# Editing a minibinder against TsaE

A binder at this site had to meet two kinds of chemistry at once. Exposed leucine, methionine and isoleucine side chains lay among glutamates and asparagines, so covering the greasy surface risked cutting polar groups off from water. The target was the tRNA threonylcarbamoyladenosine biosynthesis protein TsaE from a Deltaproteobacteria bacterium, and the binder was a 71-residue helical miniprotein.

Target sequence: MWLNTCLLPSKGLVYMCEFILKDHIETLRLGEQFSSLLSGGEIVGLCGELGSGKTTFVKGVMNGLAYEGYVKSPTFTIVNSYKTKTLLVHHFDLYRLSSFEELNLMGFENYPGSDSVILIEWFDRFDELTRLNHIRVDFEYLDENTRRIHFSTNSPEYNDIIKKIQRLK

Starting binder: MKVTLEELIELFEEILKETEDEKDKRVIEAALAFLQKNPNIELSDKQLEHRYEYVEKQKEKNKEEREKKNQ

A model of the two together, with the target as the first chain:
């Protein structure tokens, strides 16, 4: 079941889009569909409780980019990087970090580029990240099997992506 | 200051050996992995200074922890 609650653009140019997903397979498929909208240079923030579907969504993105290797949660490694046919994907998990400065030790400042996408689990852990232009994906439990996934952006440069996400319904 | 990437790697390896706190070890390991995976990267002076400051801070933290255990 899909809910369409996207806001129309205005002089603020902020879009939001909401999905209600019945199981992890739908989360995986949404990630696959989302990946078709990525062209490089995007920062995608993933926010939600442990087990809410963040890593499943990333696996979907990697499937959509035709990555054939194993995709593992970076909770312990903090960052895993994947070379796909078209894009570099850098998958961060901030759960264990104490500060934004620690994230920079891992080369965060050097990862942005026109051929790379940065996916960040626990994105809202550091305010410094939320000031960057980004696509935000919020994951919320509704019940044991059902998730609410909400896409938004703080930047006009991503409004077209949010608009296209709405059309995935 | 002009310090080589190899010197930074050695410094991070040194503090990793001396660090007992698991969270600190994970951060050091991830920072080290970044440097090792990018052997041709050119770090700015600010990026180099940041890493040196982190190493010195961690060395001081490790020293304080050793002194606590000996008391």
């Amino acid at each position: 079941m899909w809910l369409n609650t996207c806001l129309l653009p205005s002089k603020g140019l902020v879009y939001m889009c909401e999905f209600i997903l019945k199981d992890h397979i739908e989360t995986l498929r949404l990630g696959e569909q989302f990946s078709s909208l990525l062209s490089g240079g995007e920062i995608v923030g993933l926010c939600g409780e442990l087990g809410s579907g963040k890593t499943t969504f990333v696996k979907g993105v990697m499937n959509g980019l035709a990555y054939e290797g194993y995709v593992k949660s970076p909770t312990f490694t903090i960052v895993n990087s994947y070379k796909t046919k078209t894009l570099l994907v850098h998958h961060f998990d901030l759960y264990r970090l104490s500060s934004f400065e620690e994230l920079n030790l891992m080369g965060f400042e050097n990862y942005p580029g026109s051929d790379s996408v940065i996916l960040i689990e626990w994105f809202d852990r550091f305010d410094e990240l939320t000031r960057l232009n980004h696509i935000r994906v919020d994951f919320e439990y509704l019940d044991e099997n059902t998730r609410r996934i909400h896409f938004s952006t703080n930047s006009p440069e991503y409004n077209d992506i949010i608009k296209k996400i709405q059309r995935l319904k | 200051m002009k310090v080589t990437l190899e010197e930074l790697i050695e410094l991070f390896e040194e503090i990793l050996k001396e660090t007992e706190d698991e969270k600190d070890k994970r951060v050091i390991e991830a920072a080290l992995a970044f440097l090792q995976k990018n052997p041709n990267i050119e770090l700015s002076d600010k990026q180099l200074e940041h890493r040196y400051e982190y190493v010195e801070k961690q060395k001081e933290k490790n020293k304080e922890e050793r002194e606590k255990k000996n008391q």

All structures and binding outcomes here were predicted by computer, and none was measured. The starting binder faced the target mainly with its second and third helices. Each step edited the best design so far and was compared with it.

## Step 1: Glutamate in place of Phe34

The binder's Phe34, on helix 2, rested against target Met106, Gly107, Asn110 and Tyr111. Glutamate in its place was predicted to be severely damaging. No reliable bound arrangement emerged, probably because a charge that needs water had replaced a broad nonpolar ring.

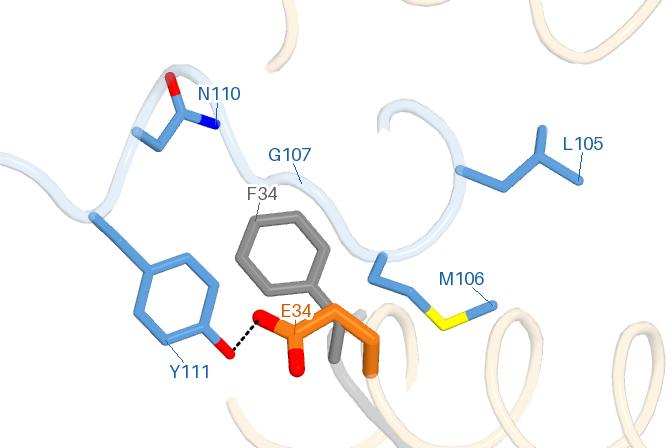
Glutamate in place of Phe34 near target Met106, Gly107, Asn110 and Tyr111, with the old side chain gray, the new one orange and target residues blue. In every panel, a dashed line is a polar contact in that particular model; the text counts only contacts that most of the models share.

## Step 2: Leucine in place of Ala30

One turn earlier in helix 2, Ala30 touched target Ile78 and Met106. The calculation favored leucine here, and the edit was carried forward.

Leu30 met the same residues, and its longer side chain plausibly filled the space between them more completely. The gain came even though binder Val27 lost contact with Met106 and binder His50 lost a hydrogen bond to the backbone of target Glu101.

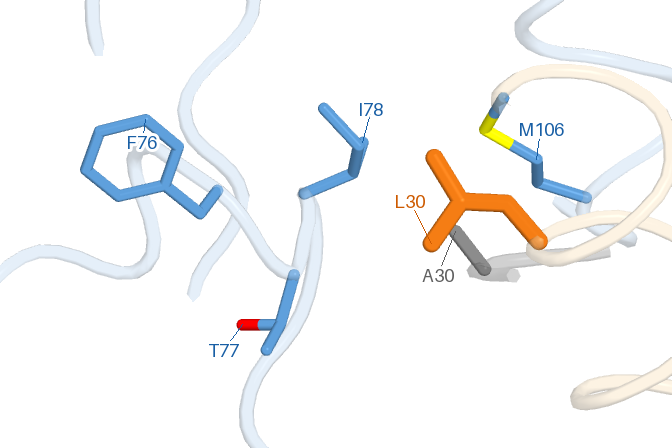
Leucine in place of Ala30, with target Ile78 and Met106.

## Step 3: Arginine in place of His50, leucine in place of Arg51

On helix 3, His50 lay against target Glu101, while Arg51 hydrogen-bonded to the backbone of target Asn104 and Leu105 and leaned on Leu105. With arginine at 50 and leucine at 51, the binder was predicted to bind worse.

Arg50 found no lasting partner. Leu51 still touched Leu105, but a hydrocarbon side chain cannot donate hydrogen bonds. Binder Ile41 and Gln47 also let go of target Asn110. Either edit could have been responsible.

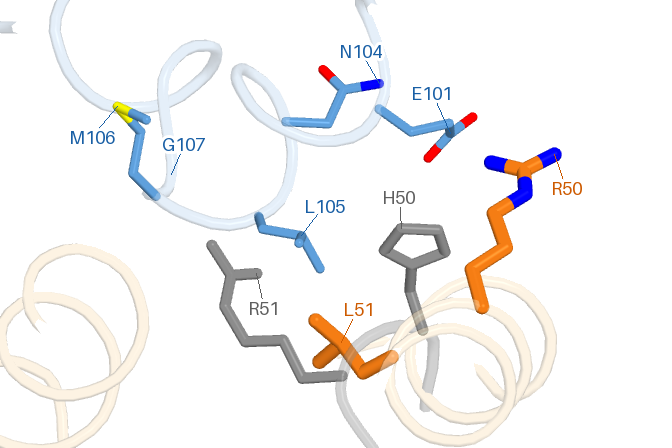
Arginine in place of His50 and leucine in place of Arg51, with target Glu101, Asn104 and Leu105.

## Step 4: Tyrosine in place of Lys23, valine in place of Ala31

Lys23, early in helix 2, hydrogen-bonded to target Ser98 and formed a salt bridge with Glu102. Ala31 touched target Leu105. The tyrosine and valine pair was computed to be unfavorable.

Tyr23 reached target Ile78, Arg96 and Leu97, bonding to the backbone of the latter two, and Val31 added contact with Met106. The lost salt bridge or crowding at 31 may have outweighed these additions.

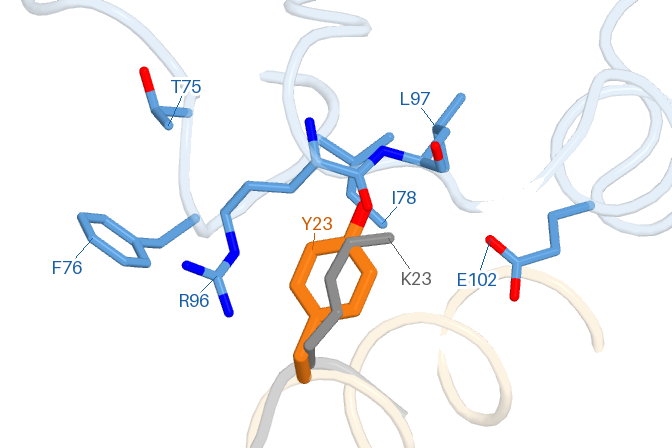
Tyrosine in place of Lys23 near target Ile78, Arg96, Leu97 and Glu102, with the old binder laid onto the new pose.

## Step 5: Lysine in place of Phe34

Lysine replaced the ring that covered target Met106, Gly107, Asn110 and Tyr111. The calculation strongly disfavored it and gave no dependable complex. Since both signs of charge had fared badly, the likely trouble was lost nonpolar packing and the cost of burying any charge here.

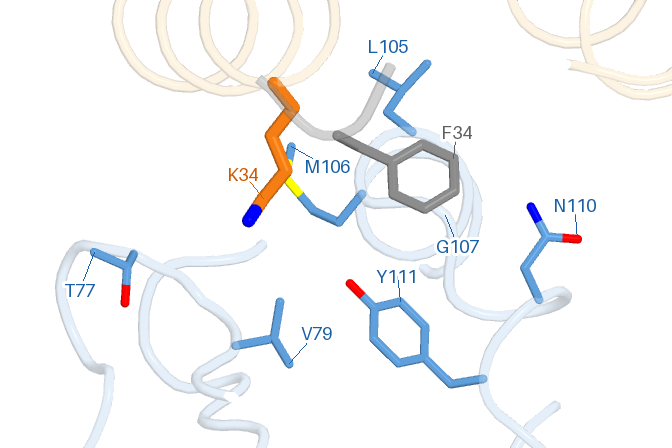
Lysine in place of Phe34, with target Met106, Gly107, Asn110 and Tyr111.

## Step 6: Tyrosine in place of Ala31

Ala31 presented only a methyl group to target Leu105. Tyrosine there was predicted to destabilize the complex greatly, and the binder's placement became uncertain. Helix 2 probably sat too close to the target to admit a ring at this position.

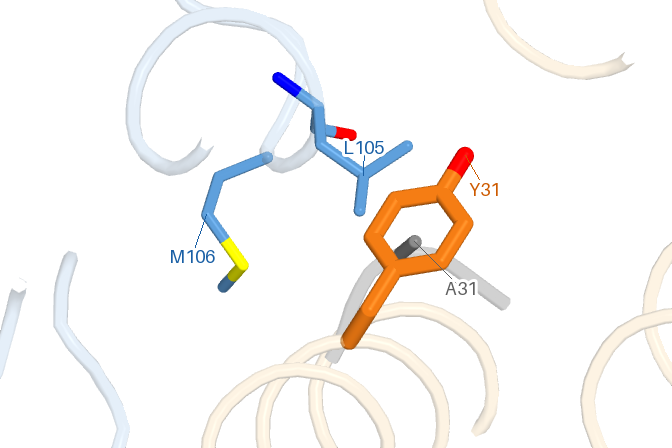
Tyrosine in place of Ala31, with target Leu105 and Met106.

## Step 7: Methionine in place of Glu42, valine in place of Arg51

Glu42, in the loop between helices 2 and 3, only grazed target Asn110, whereas Arg51 bonded to the backbone of Asn104 and Leu105. With methionine and valine installed, predicted binding was far worse, and no trustworthy pose remained. Losing the arginine's hydrogen bonds was a plausible cause, though the loop edit could not be excluded.

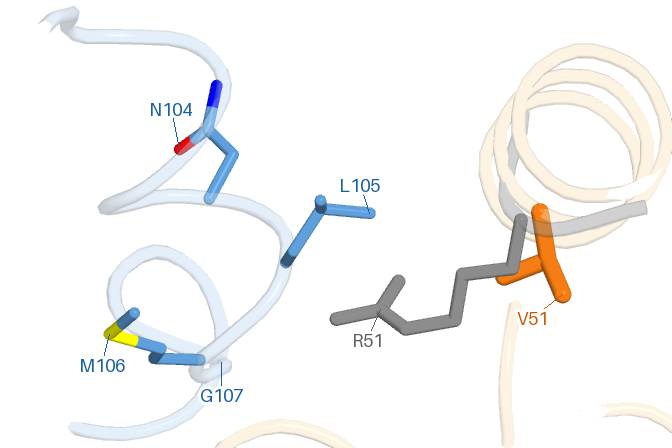
Valine in place of Arg51 near target Asn104 and Leu105, with the variant laid onto the earlier design's pose.

## Step 8: Phenylalanine in place of Leu30, tyrosine in place of Arg51

Leu30 sat against target Ile78 and Met106, and Arg51 held the backbone of Asn104 and Leu105. Introducing both aromatic residues was computed to be highly unfavorable. The binder had no convincing position, so there were no new contacts to interpret. Every design lacking Arg51 had fallen behind, although each also carried another edit.

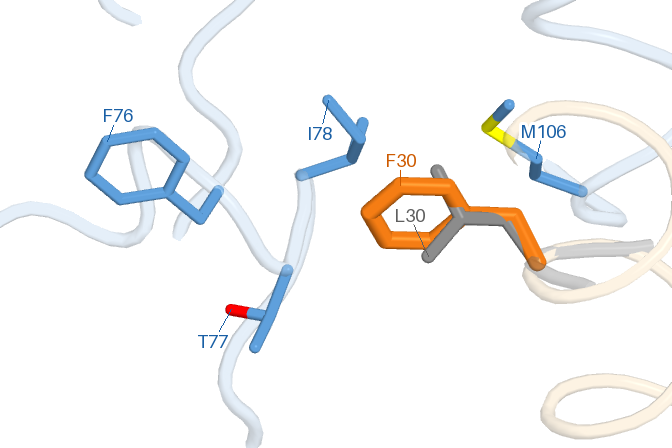
Phenylalanine in place of Leu30 near target Ile78 and Met106, with the variant laid onto the earlier design's pose.

## Step 9: Histidine in place of Lys23, phenylalanine in place of His50

Lys23 engaged target Ser98 and Glu102, and His50 touched only Glu101. Histidine at 23 with phenylalanine at 50 was predicted to stabilize the complex, and both edits entered the best design so far.

His23 hydrogen-bonded to Ser98 and Glu102 and lay against the latter. Phe50 spread across target Glu101, Asn104 and Leu105, while binder Gln47 gained contact with target Glu109. Wider packing with polar partners still satisfied could explain the gain, but neither edit could be credited alone.

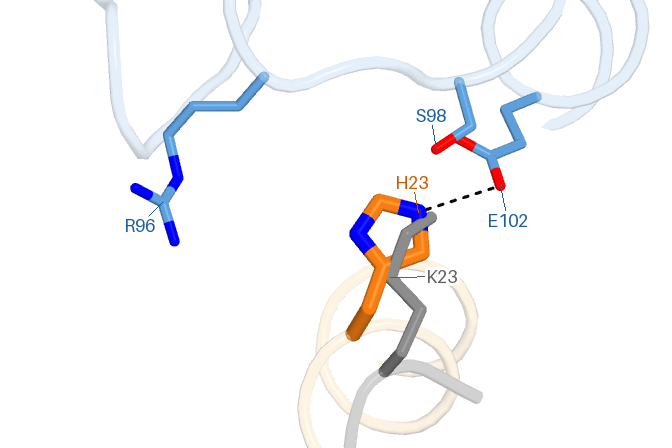
Histidine in place of Lys23, with target Arg96, Ser98 and Glu102.

## Step 10: Methionine in place of Phe50

The new Phe50 covered target Glu101, Asn104 and Leu105. Methionine in its place was disfavored by the calculation.

Met50 kept Asn104 and Leu105 but missed Glu101. Farther off, binder His23 shifted from Ser98 toward target Arg96 and Leu97. A flat, rigid ring apparently seated the binder better than a flexible chain did.

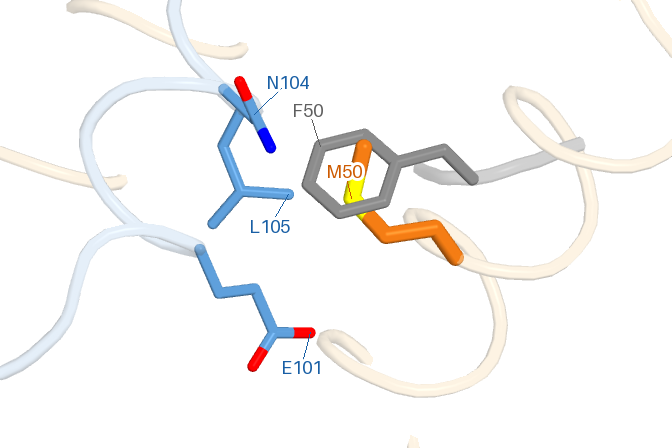
Methionine in place of Phe50, with target Glu101, Asn104 and Leu105.

## Step 11: Tryptophan in place of Arg26

Arg26, on helix 2, hydrogen-bonded to the backbone of target Phe76. Tryptophan was predicted to be advantageous and was retained.

Trp26 preserved that bond and also settled against target Phe76, Ile78, Arg96 and Leu97. An indole combines an NH donor with a large nonpolar face, which probably let it do the arginine's job while covering these loops.

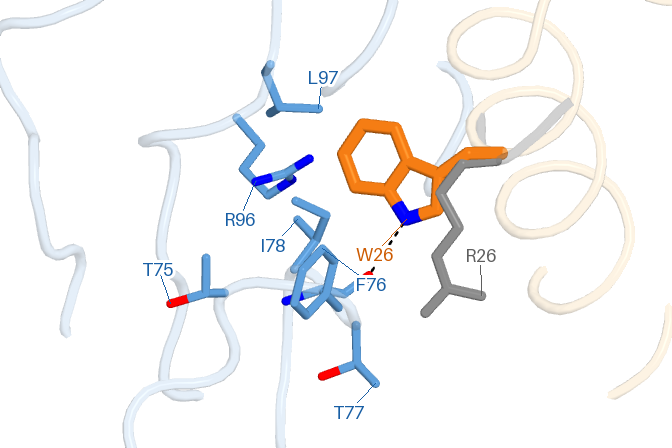
Tryptophan in place of Arg26, with target Phe76, Ile78, Arg96 and Leu97.

## Step 12: Tryptophan in place of Leu30

By now, Leu30 rested on target Met106 alone. A tryptophan here was predicted to bind worse. It kept Met106 and reached Thr77, so the contacts did not explain the decline. Perhaps the space suited something larger than alanine but smaller than an aromatic ring.

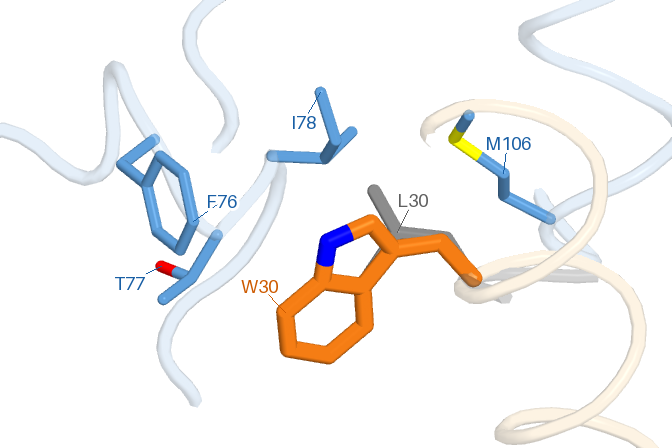
Tryptophan in place of Leu30, with target Thr77, Ile78 and Met106.

## Step 13: Serine in place of Lys57

Lys57, farther along helix 3, formed a salt bridge with target Glu101. Serine was predicted to be tolerated, with essentially no change, and Lys57 stayed. Ser57 made no steady contact, suggesting that the bridge contributed little, as is common for ion pairs exposed to water.

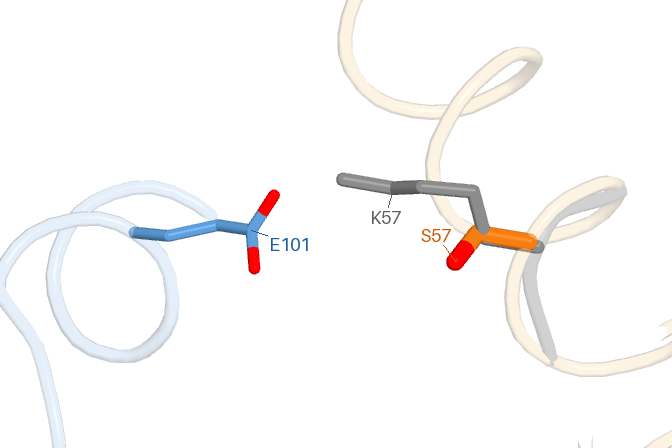
Serine in place of Lys57, with target Glu101.

## Step 14: Leucine in place of Ala31

Ala31 still touched target Leu105 when leucine was tried in its place. The edit was computed to be unfavorable.

Leu31 also touched Leu105, as binder Phe12 now did, while binder Phe34 traded target Asn110 for Tyr111. Extra bulk may have nudged helix 2 out of position, consistent with the earlier valine and tyrosine designs.

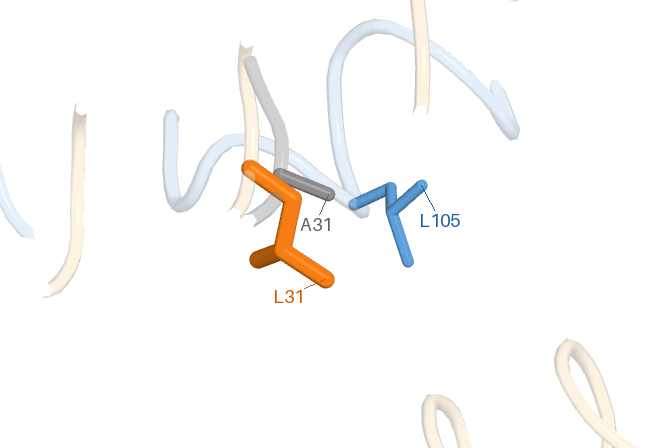
Leucine in place of Ala31, with target Leu105.

## Step 15: Arginine in place of His23, aspartate in place of Tyr54

His23 bonded to target Ser98 and Glu102, and Tyr54, on helix 3, lay against Leu105. Arginine and aspartate together were predicted to be very damaging, leaving no credible bound structure. Aspartate would have removed cover from Leu105 and brought negative charge to an acidic helix, but the arginine might also have contributed.

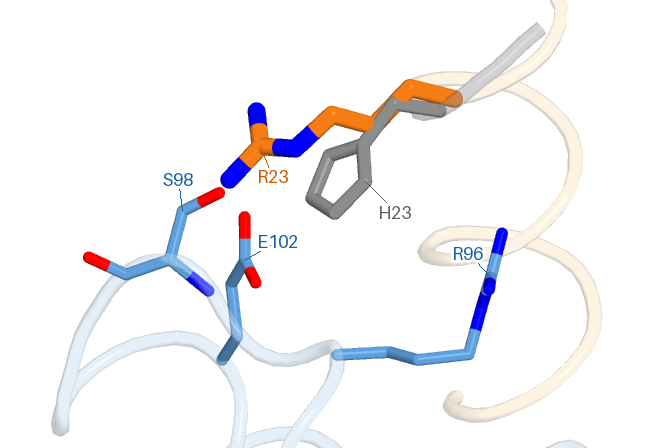
Arginine in place of His23 near target Arg96, Ser98 and Glu102, with the variant laid onto the earlier design's pose.

## Step 16: Alanine in place of Leu43

Leu43, in the binder's loop, just brushed target Asn110. Alanine left predicted binding about the same and was not adopted. Ala43 had no lasting contact, and binder Ile41 slipped off Asn110, suggesting that this loop was peripheral to the interface.

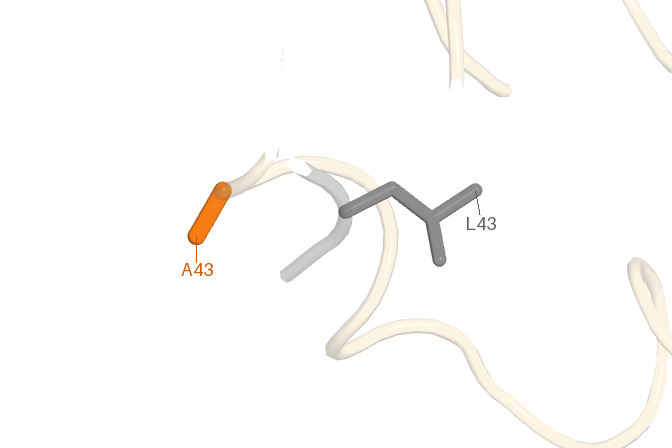
Alanine in place of Leu43, with the old binder laid onto the new pose and no target residue near enough to draw.

## Step 17: Isoleucine in place of Phe12, serine in place of His23

Phe12, on helix 1, scarcely reached target Leu105, while His23 bonded to Ser98 and Glu102. The calculation disfavored the isoleucine and serine combination. Neither new residue held a target contact. Serine was probably too short to replace histidine's bonds, though Ile12 might also have disturbed the binder's own packing.

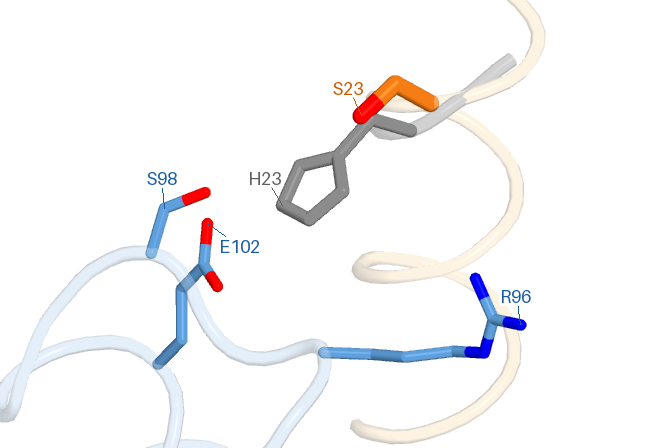
Serine in place of His23, with target Arg96, Ser98 and Glu102.

## Step 18: Asparagine in place of His23, alanine in place of Val27

Beside His23 and its bonds to Ser98 and Glu102, binder Val27 pressed on target Glu102 and Met106. With asparagine at 23 and alanine at 27, the design was predicted to bind much worse.

Asn23 found no stable partner, Ala27 only skimmed Glu102 and Leu105, and binder Trp26 lost its hold on target Phe76. Shrinking both neighbors seemed to loosen this end of helix 2.

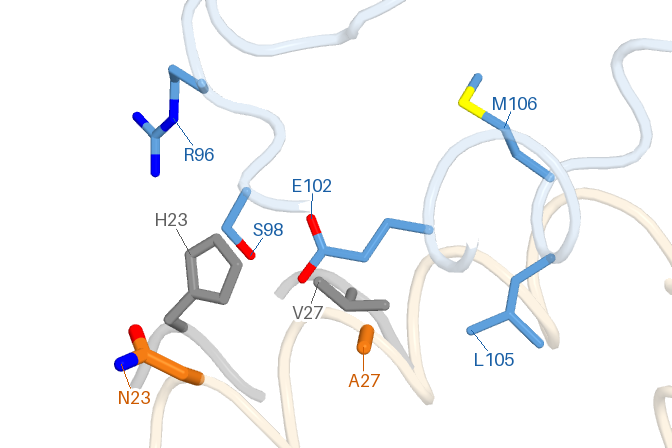
Asparagine in place of His23 and alanine in place of Val27, with target Ser98, Glu102, Leu105 and Met106.

## Step 19: Glutamine in place of Phe34

Phe34 now lay on target Met106, Gly107 and Asn110. Glutamine was predicted to destabilize the complex.

Gln34 hydrogen-bonded to the backbone of Met106 but gave up the ring's packing. The setback was milder than those of glutamate and lysine in earlier designs, suggesting that losing the ring was costly and adding charge compounded the cost.

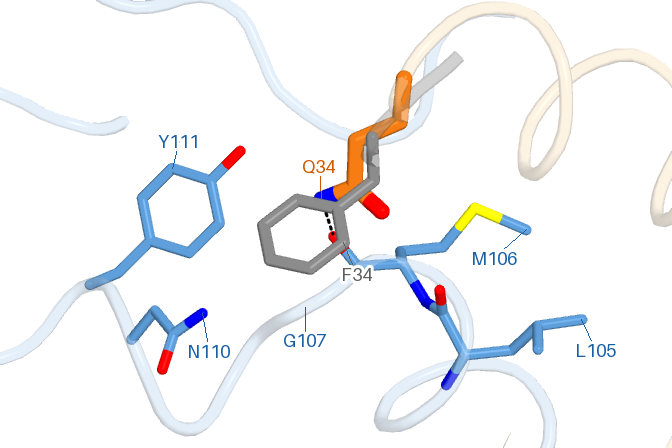
Glutamine in place of Phe34, with target Met106, Gly107 and Asn110.

## The resulting design

The best design overall came from step 11. It carried histidine in place of Lys23, tryptophan in place of Arg26, leucine in place of Ala30 and phenylalanine in place of His50. It was predicted to bind far better than the starting binder, with a confidently modelled interface.

Final binder: MKVTLEELIELFEEILKETEDEHDKWVIELALAFLQKNPNIELSDKQLEFRYEYVEKQKEKNKEEREKKNQ

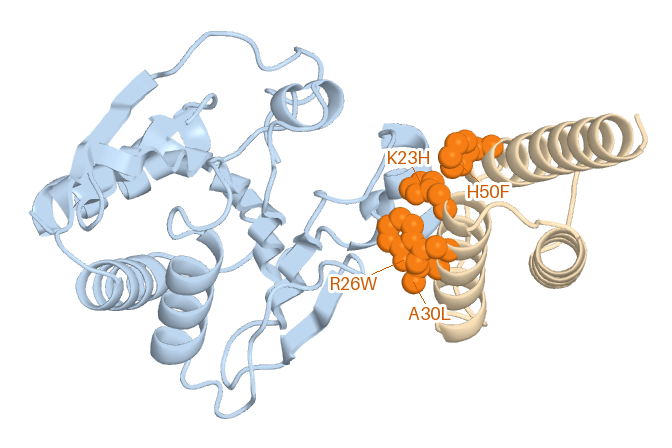
The whole final complex, with the target pale blue, the binder pale orange and the side chains that differ from the start as orange spheres.

## What this target wants from a binder

The predictions favored nonpolar side chains of well-matched size around target Leu105 and Met106: leucine at binder position 30, a small alanine at 31, and phenylalanine at 34 and 50. Tryptophan at 26 extended that cover to the target's loops while bonding to the Phe76 backbone.

They also favored keeping His23 for hydrogen bonds to target Ser98 and Glu102, Arg51 for the Asn104 and Leu105 backbone, and Val27 and Tyr54 for packing, although these were only changed in paired edits. Binder Lys57 and Leu43 appeared to matter little.

The calculations argued against charged or polar residues at 34, extra bulk at 31, aromatic rings at 30 and methionine at 50. Added contacts alone did not ensure a predicted gain, and the favored side chains appeared to fit the available space while keeping nearby polar groups paired.